User: How can a nanobody grip a surface where aromatic rings and prolines lie beside exposed backbone, so that it must both cover nonpolar groups and satisfy polar ones? The target is an AlpA family phage regulatory protein from Psychrobacter.

Target sequence: MLPSQDTEHTHIENSDVVTNYLPHQGMSRAKDILPFLPFGRTTLHEWSQNGRFPASIKLSPTMVAWRNADVIEWLENHSNPVNNAQEIINE

Starting nanobody: QWQLVESGGGLVQAGGSLRLSCTASGFTGIAIWAGWYRQTAGNEREWVAFILSSGITYYADSVKGRFTISRDNAKNTVYLQMNSLKPEDTAVYYCAALYRGLSPRSWGQGTPVTVSS

Predicted starting complex, target first:
């Protein structure tokens, strides 16, 4: 019954709904974060290496993952005001 | 059930302009990001531009300086202003978005754009 407390935290995740989401804690592999990203696998890896997207963490010689919190923050982009100058040349 | 509906595609001569619109119908969440993709026959769908909830925008290199993405939250609509169109911009354009509390990104049905020489 209780509102998901989301009435006071409406800008964050619903607490009593088990839906598709990227959890705030933990790490995820590319296949698990790509459905939430506006670009594909090639751009994901390229931008993780050039700083436009959070860097991946190497878990093993063949396995990389991303911190979920970093991905969520990038999606919200509140910690990255400098990227707001990222260019719209047509201005 | 909610959906994304694209409009504004059509036939235009090279050098011309079009404005695409993508409107969310029936959704109740706040978009985390919205963007535009395009697909030519036999190729994978590629991203063109996207806008984050913060308002920050990104563009593919092939369209920088020519295309502008914008959002009108009051109308639940995302626009792609396409200027200086080239024949290579011919494609089916798709809107995509991610909303809080929803499944992974959702797609629209596509709107064809043809740029004639």
């Amino acid at each position: 019954m209780l509102p998901s407390q989301d009435t006071e935290h409406t800008h964050i995740e619903n607490s009593d709904v088990v839906t598709n989401y990227l959890p705030h804690q933990g790490m995820s592999r590319a296949k698990d974060i790509l459905p939430f990203l506006p670009f594909g696998r090639t751009t994901l890896h390229e931008w993780s290496q050039n700083g436009r997207f959070p860097a991946s963490i190497k878990l093993s010689p063949t396995m990389v993952a991303w911190r979920n919190a970093d991905v969520i923050e990038w999606l919200e982009n509140h910690s990255n005001p400098v990227n707001n100058a990222q260019e719209i040349i047509n201005e | 059930q909610w959906q994304l509906v694209e409009s504004g595609g059509g036939l235009v001569q090279a050098g011309g302009s079009l404005r695409l619109s993508c409107t969310a119908s029936g959704f109740t969440g706040i978009a985390i990001w919205a963007g535009w993709y395009r697909q030519t026959a036999g190729n994978e769908r590629e991203w063109v531009a996207f806008i984050l909830s913060s308002g920050i925008t990104y563009y593919a290199d092939s369209v920088k300086g020519r295309f502008t993405i914008s959002r009108d939250n009051a109308k639940n609509t995302v626009y792609l202003q396409m200027n200086s169109l080239k024949p290579e911009d011919t494609a089916v354009y798709y809107c995509a978005a991610l909303y809080r509390g929803l499944s992974p990104r959702s797609w629209g049905q596509g709107t064809p754009v043809t740029v004639s020489s």

Reply: The starting design, our first baseline, sets aromatic side chains against the target's Phe36 to Phe39 stretch and Trp47, and hydrogen-bonds to the nearby backbone. All structures and binding effects here are computed rather than measured, and may be mistaken. Residues are numbered sequentially along each chain, without an antibody scheme.

User: What does L52Y/I56Y in CDR2 do as a first step?

Reply: It is predicted to diminish binding. The binder's Leu52 rests against target Trp74, and its Ile56 against target Asn84. With both replaced by tyrosine, no reliable complex emerges. The rings may be too bulky, but neither can be blamed individually.

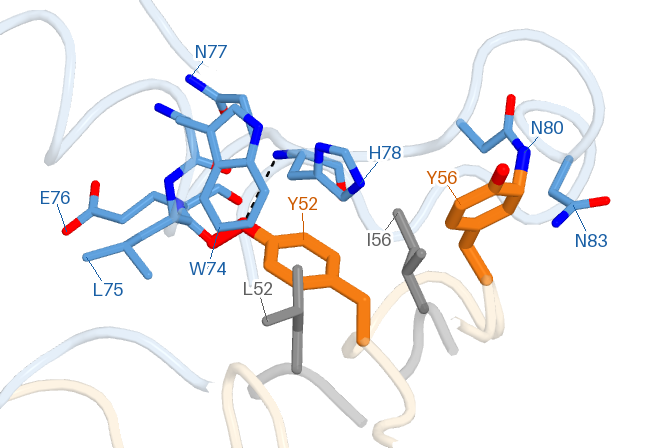
L52Y/I56Y near target Trp74 and Asn77, with old side chains gray, new ones orange and target residues blue. Only one of the repeated predictions is pictured each time, with dashes for its possible hydrogen bonds; a bond that most other predictions lack is treated as absent in the text.

User: What about R105K in CDR3?

Reply: Predicted binding is about the same, so arginine stays. Both residues hydrogen-bond to the backbone of target Leu34, Pro35 and Leu37. Lysine also leans against Pro35 as the binder repositions, with no clear benefit.

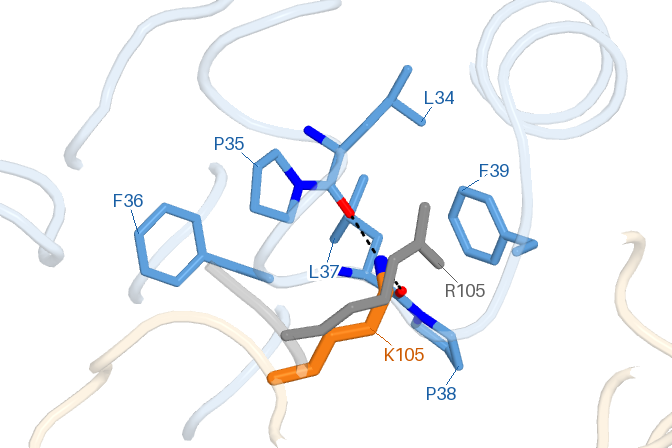
R105K beside target Leu34, Pro35 and Leu37.

User: And W33V in CDR1?

Reply: That underperforms in silico. The binder's Trp33 covers target Phe36, Leu37 and Pro38 and hydrogen-bonds to the Phe36 backbone. The variant cannot be placed with confidence, plausibly because valine offers neither a broad ring nor a side-chain hydrogen-bond donor.

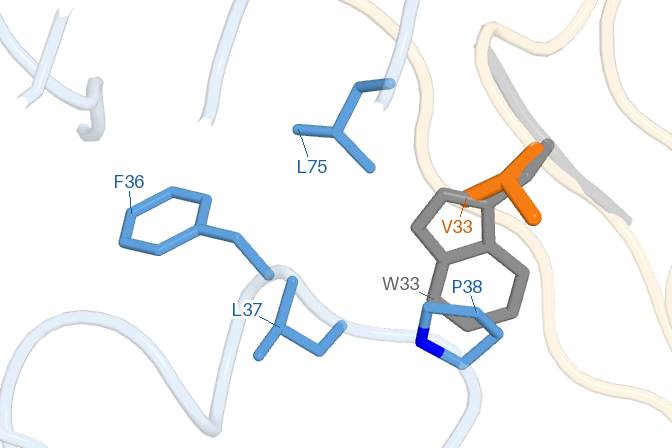
W33V laid onto the earlier pose, with target Phe36, Leu37 and Pro38.

User: How does L52Y/I56P fare?

Reply: It comes out behind in the prediction. The original contacts with target Trp74 and Asn84 give way to an uncertain arrangement. Both double mutants share binder Tyr52, which makes it a suspect, though proline could also distort CDR2.

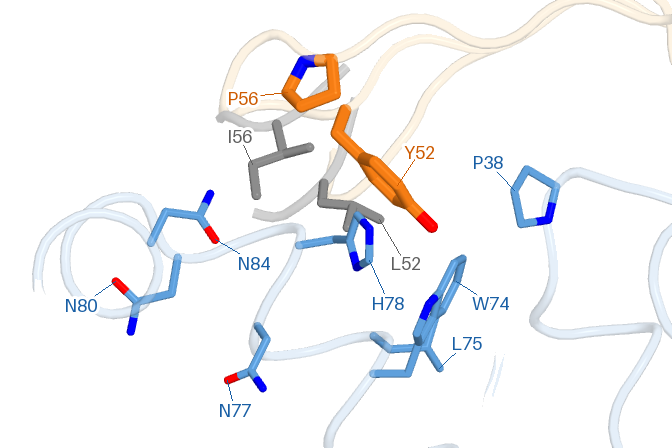
L52Y/I56P near target Trp74, Asn77 and Asn84.

User: What happens with F50S, also in CDR2?

Reply: Predicted binding is far weaker. The binder's Phe50 nestles against target Pro38, Phe39 and Trp47. The serine variant has no dependable placement, but such a small polar group would probably leave that hydrophobic patch uncovered.

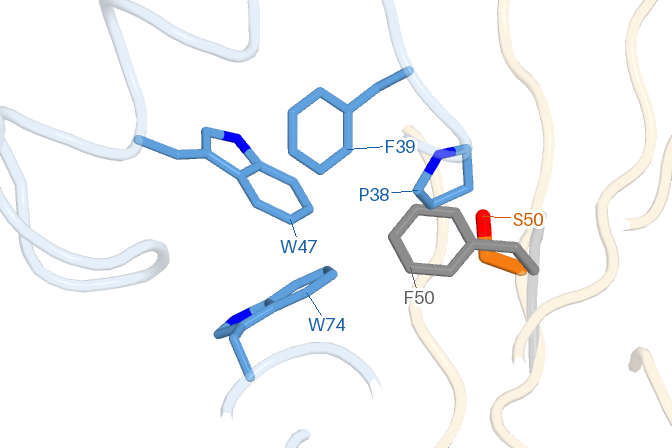
F50S laid onto the earlier pose, with target Pro38, Phe39 and Trp47.

User: And F50M?

Reply: The predicted effect is negative, so the start remains the baseline. Again, the complex is too uncertain to show what replaces the phenylalanine contacts. Methionine is hydrophobic but flexible, which suggests that the target's cluster of rings prefers a flat aromatic partner.

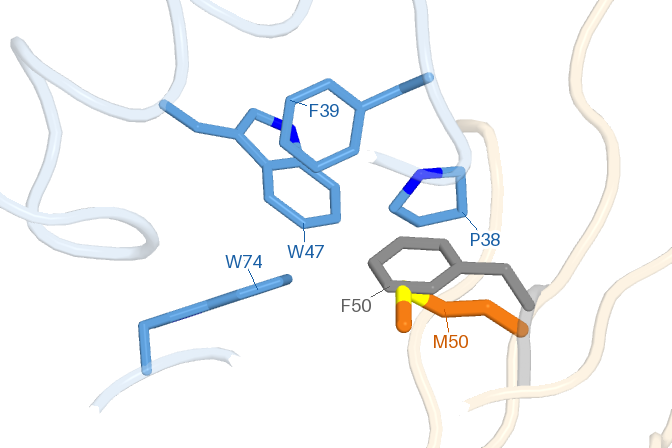
F50M among target Pro38, Phe39, Trp47 and Trp74.

User: What does P104G do in CDR3?

Reply: It is predicted to boost binding and joins the baseline. The binder's Pro104 lies against target Asn20 and Pro35, whereas glycine only grazes Pro35 and Phe36 in an altered pose. Direct contact does not explain the gain. Removing proline's backbone constraint may let the loop settle more comfortably.

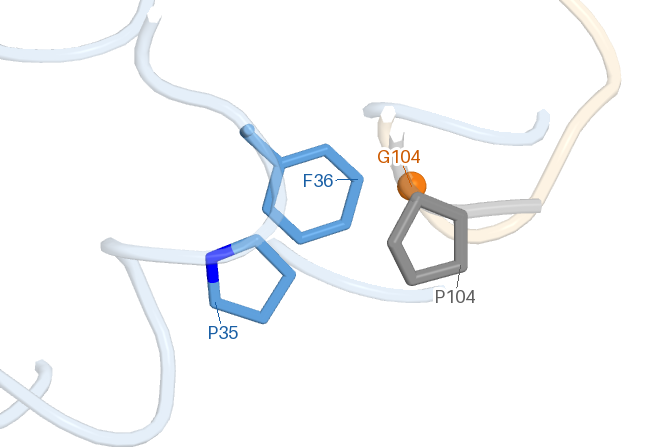
P104G by target Pro35 and Phe36, with the old binder laid onto the new pose.

User: And S103G next door?

Reply: The prediction is essentially level, and serine stays. Its contact with target Tyr21 gives way to a light brush with Pro35 and Phe36. The binder moves, and its Ile56 leaves target Asn84. Further flexibility seems to add nothing.

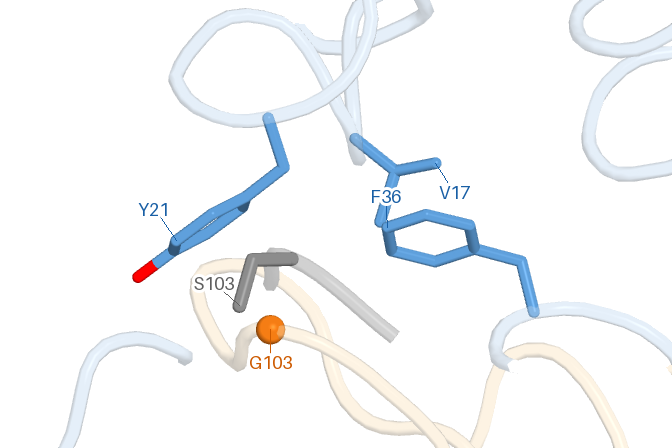
S103G near target Val17, Tyr21 and Phe36.

User: How about L52D?

Reply: This step underperforms in silico. In this baseline, binder Leu52 only skims target Trp74, and aspartate finds no lasting partner. As the binder readjusts, its Tyr37 gains a hydrogen bond to the target's Leu37 backbone, while its Ile56 loses target Asn84. An unpaired charge beside an aromatic surface may be costly.

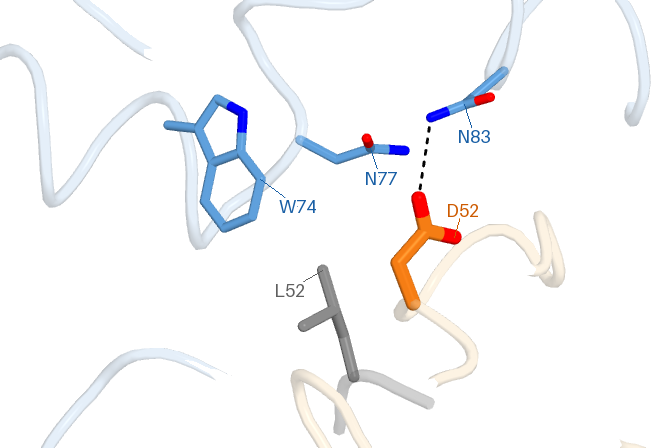
L52D near target Trp74, Asn77 and Asn83.

User: What comes of F50V/Y58L?

Reply: It comes out far behind in the prediction. Binder Phe50 now spans target Pro38, Phe39, Trp47 and Trp74, but valine reaches only Pro38. At binder position 58, leucine keeps tyrosine's contact with target Trp47 and loses Glu87. The contact of binder Ile56 with target Asn84 also goes. Losing the ring at 50 fits the earlier results, though both mutations may contribute.

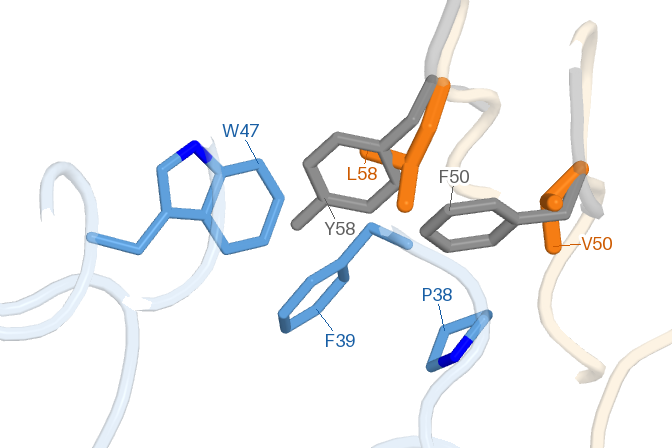
F50V/Y58L by target Pro38, Phe39 and Trp47, with the old binder laid onto the new pose.

User: And Y58R alone?

Reply: Predicted binding is weaker. In a shifted arrangement, arginine still meets target Trp47 and trades the Glu87 contact for a salt bridge with target Glu91. That ion pair at the chain's end may be worth less than an aromatic ring against the tryptophan.

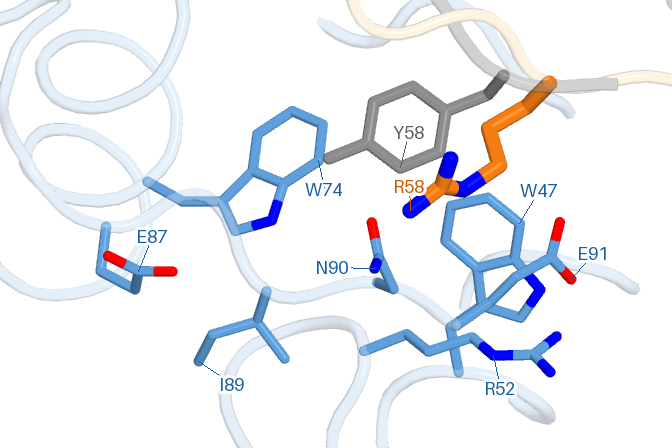
Y58R with target Trp47, Glu87 and Glu91.

User: What does I56A do?

Reply: It makes little predicted difference and is not kept. Binder Ile56 touches target Asn84 and Glu87, while alanine has no persistent contact once the binder resettles. Those isoleucine contacts therefore look dispensable.

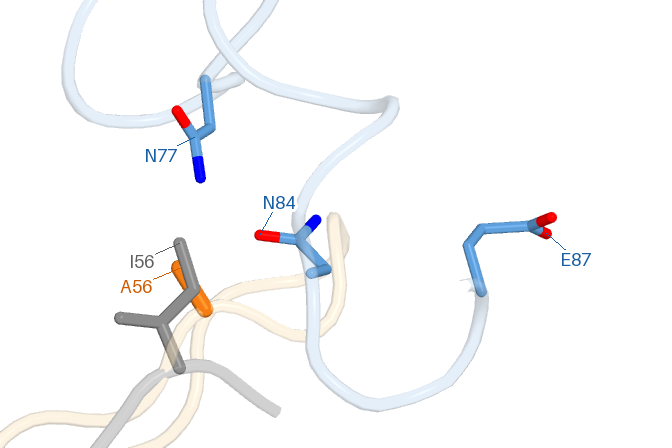
I56A near target Asn77, Asn84 and Glu87.

User: How about I32M in CDR1?

Reply: Predicted binding holds steady, so isoleucine remains. Methionine preserves the contact with target Leu75 and extends to Glu76, while the binder moves and its Ile56 parts from target Asn84. The longer reach brings no evident reward.

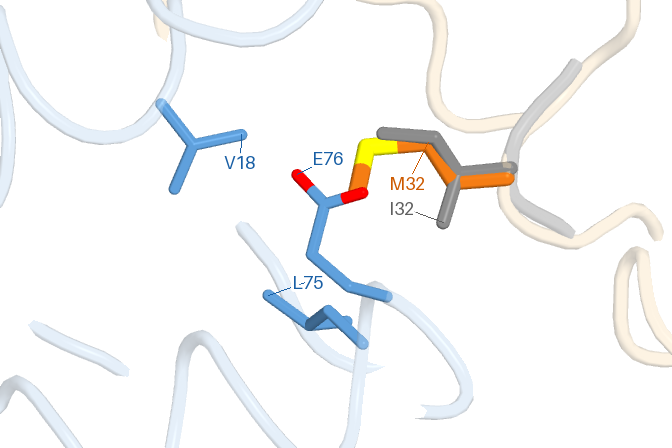
I32M by target Leu75 and Glu76, with the old binder laid onto the new pose.

User: What about I56A/G104P?

Reply: The predicted effect is strongly negative. Alanine gives up target Asn84 and Glu87, and the restored proline presses against target Asn20, Pro35 and Phe36 in a changed pose. Since I56A alone is neutral, proline is the likely cause, even though it touches more of the target than glycine does.

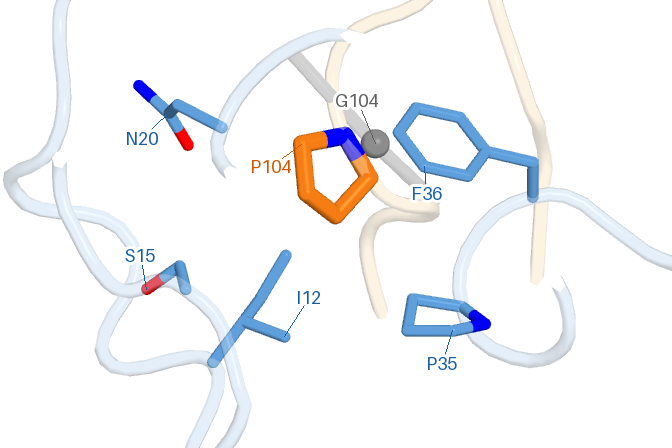
G104P by target Asn20, Pro35 and Phe36, with the old binder laid onto the new pose.

User: And S54N in CDR2?

Reply: It ties with the baseline in silico and is left out. Serine lightly brushes target Asn77 and His78. With the binder repositioned, asparagine hydrogen-bonds to their backbone and rests against His78. Those bonds may merely replace ones made with water.

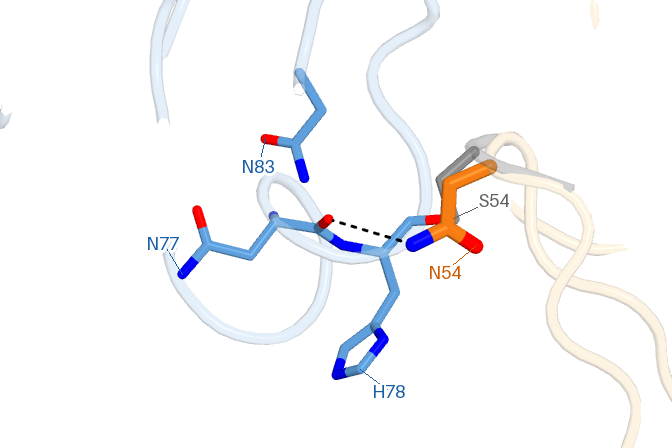
S54N beside target Asn77 and His78.

User: What does L102V do in CDR3?

Reply: Predicted binding hardly changes, and leucine stays. Faint contacts with target Val17 and Phe36 become faint ones with Tyr21 and Phe36, and the accompanying movement separates binder Ile56 from target Asn84. This side chain appears peripheral.

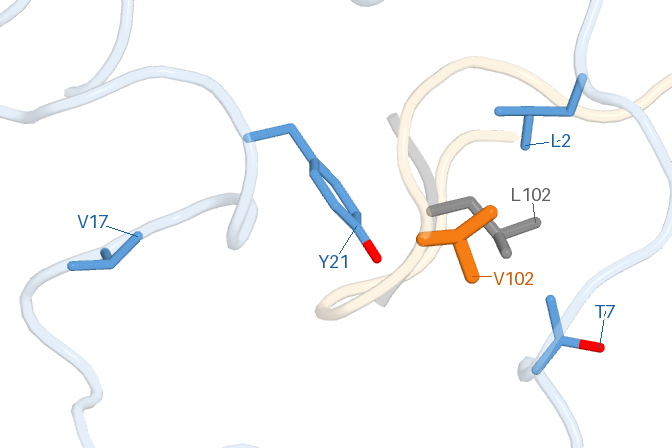
L102V near target Val17 and Tyr21.

User: What about R105K on the present baseline?

Reply: It comes out ahead in the prediction and is carried forward. Lysine keeps arginine's hydrogen bonds to the backbone of target Leu34 and Leu37, along with the main-chain link to Pro35, and its side chain now bonds to the Pro35 backbone too. The same mutation is neutral beside binder Pro104, so Gly104 may let the compact ammonium group sit better among these carbonyls.

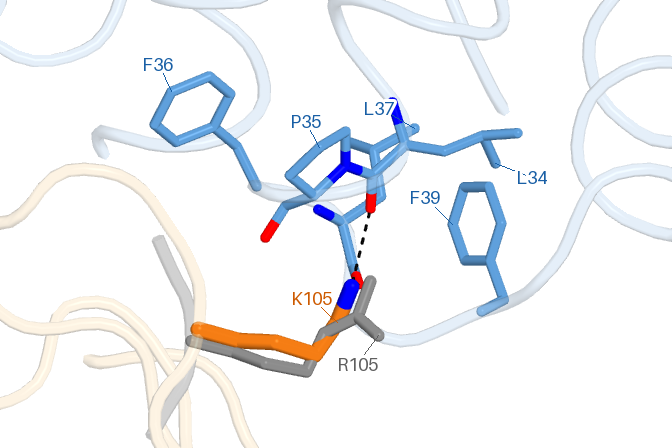
R105K with target Leu34, Pro35, Phe36 and Leu37.

User: And S54N with that lysine in place?

Reply: The predicted effect is again neutral, so serine remains. A glancing contact with target Asn80 is exchanged for packing against His78. As the binder shifts, its Trp47 loses packing with target Thr43 and its Arg100 with target Val17, perhaps offsetting any gain.

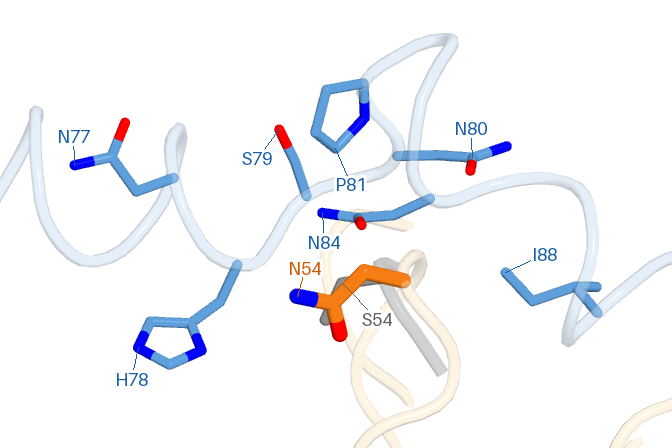
S54N by target His78 and Asn80, with the old binder laid onto the new pose.

User: How does I56S/S103D fare?

Reply: The pair outperforms the baseline in silico, and both are kept. Binder Ser56 gives up isoleucine's contact with target Asn83 and finds no stable replacement. Binder Asp103 just grazes target Phe36, where serine grazes Pro35 as well. In the adjusted pose, binder Leu98 gains target Tyr21, while binder Trp47 loses packing with target Thr43. Polar residues may suit these edge positions, but the contacts offer no clear explanation, and neither mutation can take the credit alone.

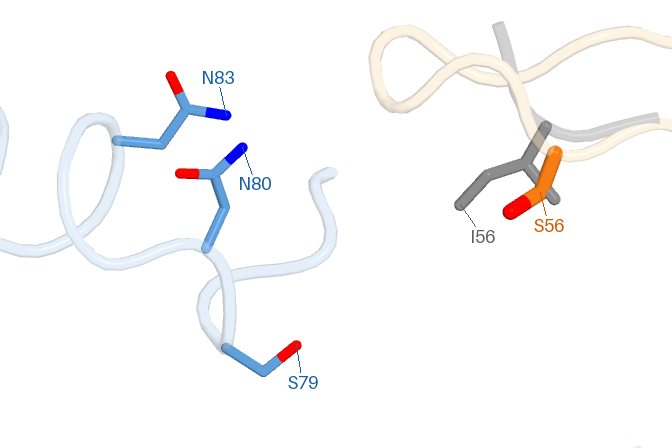
I56S near target Ser79, Asn80 and Asn83.

User: Which design is best overall?

Reply: The one carrying I56S/S103D/P104G/R105K. Its predicted binding is far stronger than the start's, and its interface is modelled with confidence.

Final nanobody: QWQLVESGGGLVQAGGSLRLSCTASGFTGIAIWAGWYRQTAGNEREWVAFILSSGSTYYADSVKGRFTISRDNAKNTVYLQMNSLKPEDTAVYYCAALYRGLDGKSWGQGTPVTVSS

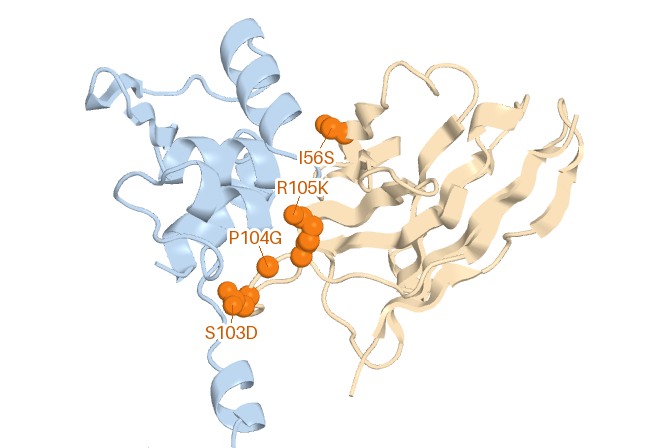
The whole final complex, with the target pale blue, the binder pale orange and side chains that differ from the start as orange spheres.

User: So what does this target want from a binder?

Reply: The predictions favor an aromatic core: binder Trp33 over target Phe36 to Pro38, binder Phe50 against target Pro38, Phe39, Trp47 and Trp74, and binder Tyr58 beside those tryptophans. In CDR3, they favor a flexible Gly104 followed by Lys105, which donates hydrogen bonds to the backbone of target Leu34, Pro35 and Leu37. On the binder's rim, they favor a modest hydrophobe such as Leu52 and the polar combination of Ser56 and Asp103.

The binder's framework Tyr37 and Trp47 add hydrogen bonds to the target's Pro38 backbone and Thr43, respectively, and its Arg100 forms a salt bridge with target Glu76, though no step tests these residues.

The changes to avoid in the binder are removing the rings at 33, 50 or 58, placing aspartate or possibly tyrosine at 52, and stiffening 104 with proline. Extra contacts at the edge do not by themselves improve predicted binding.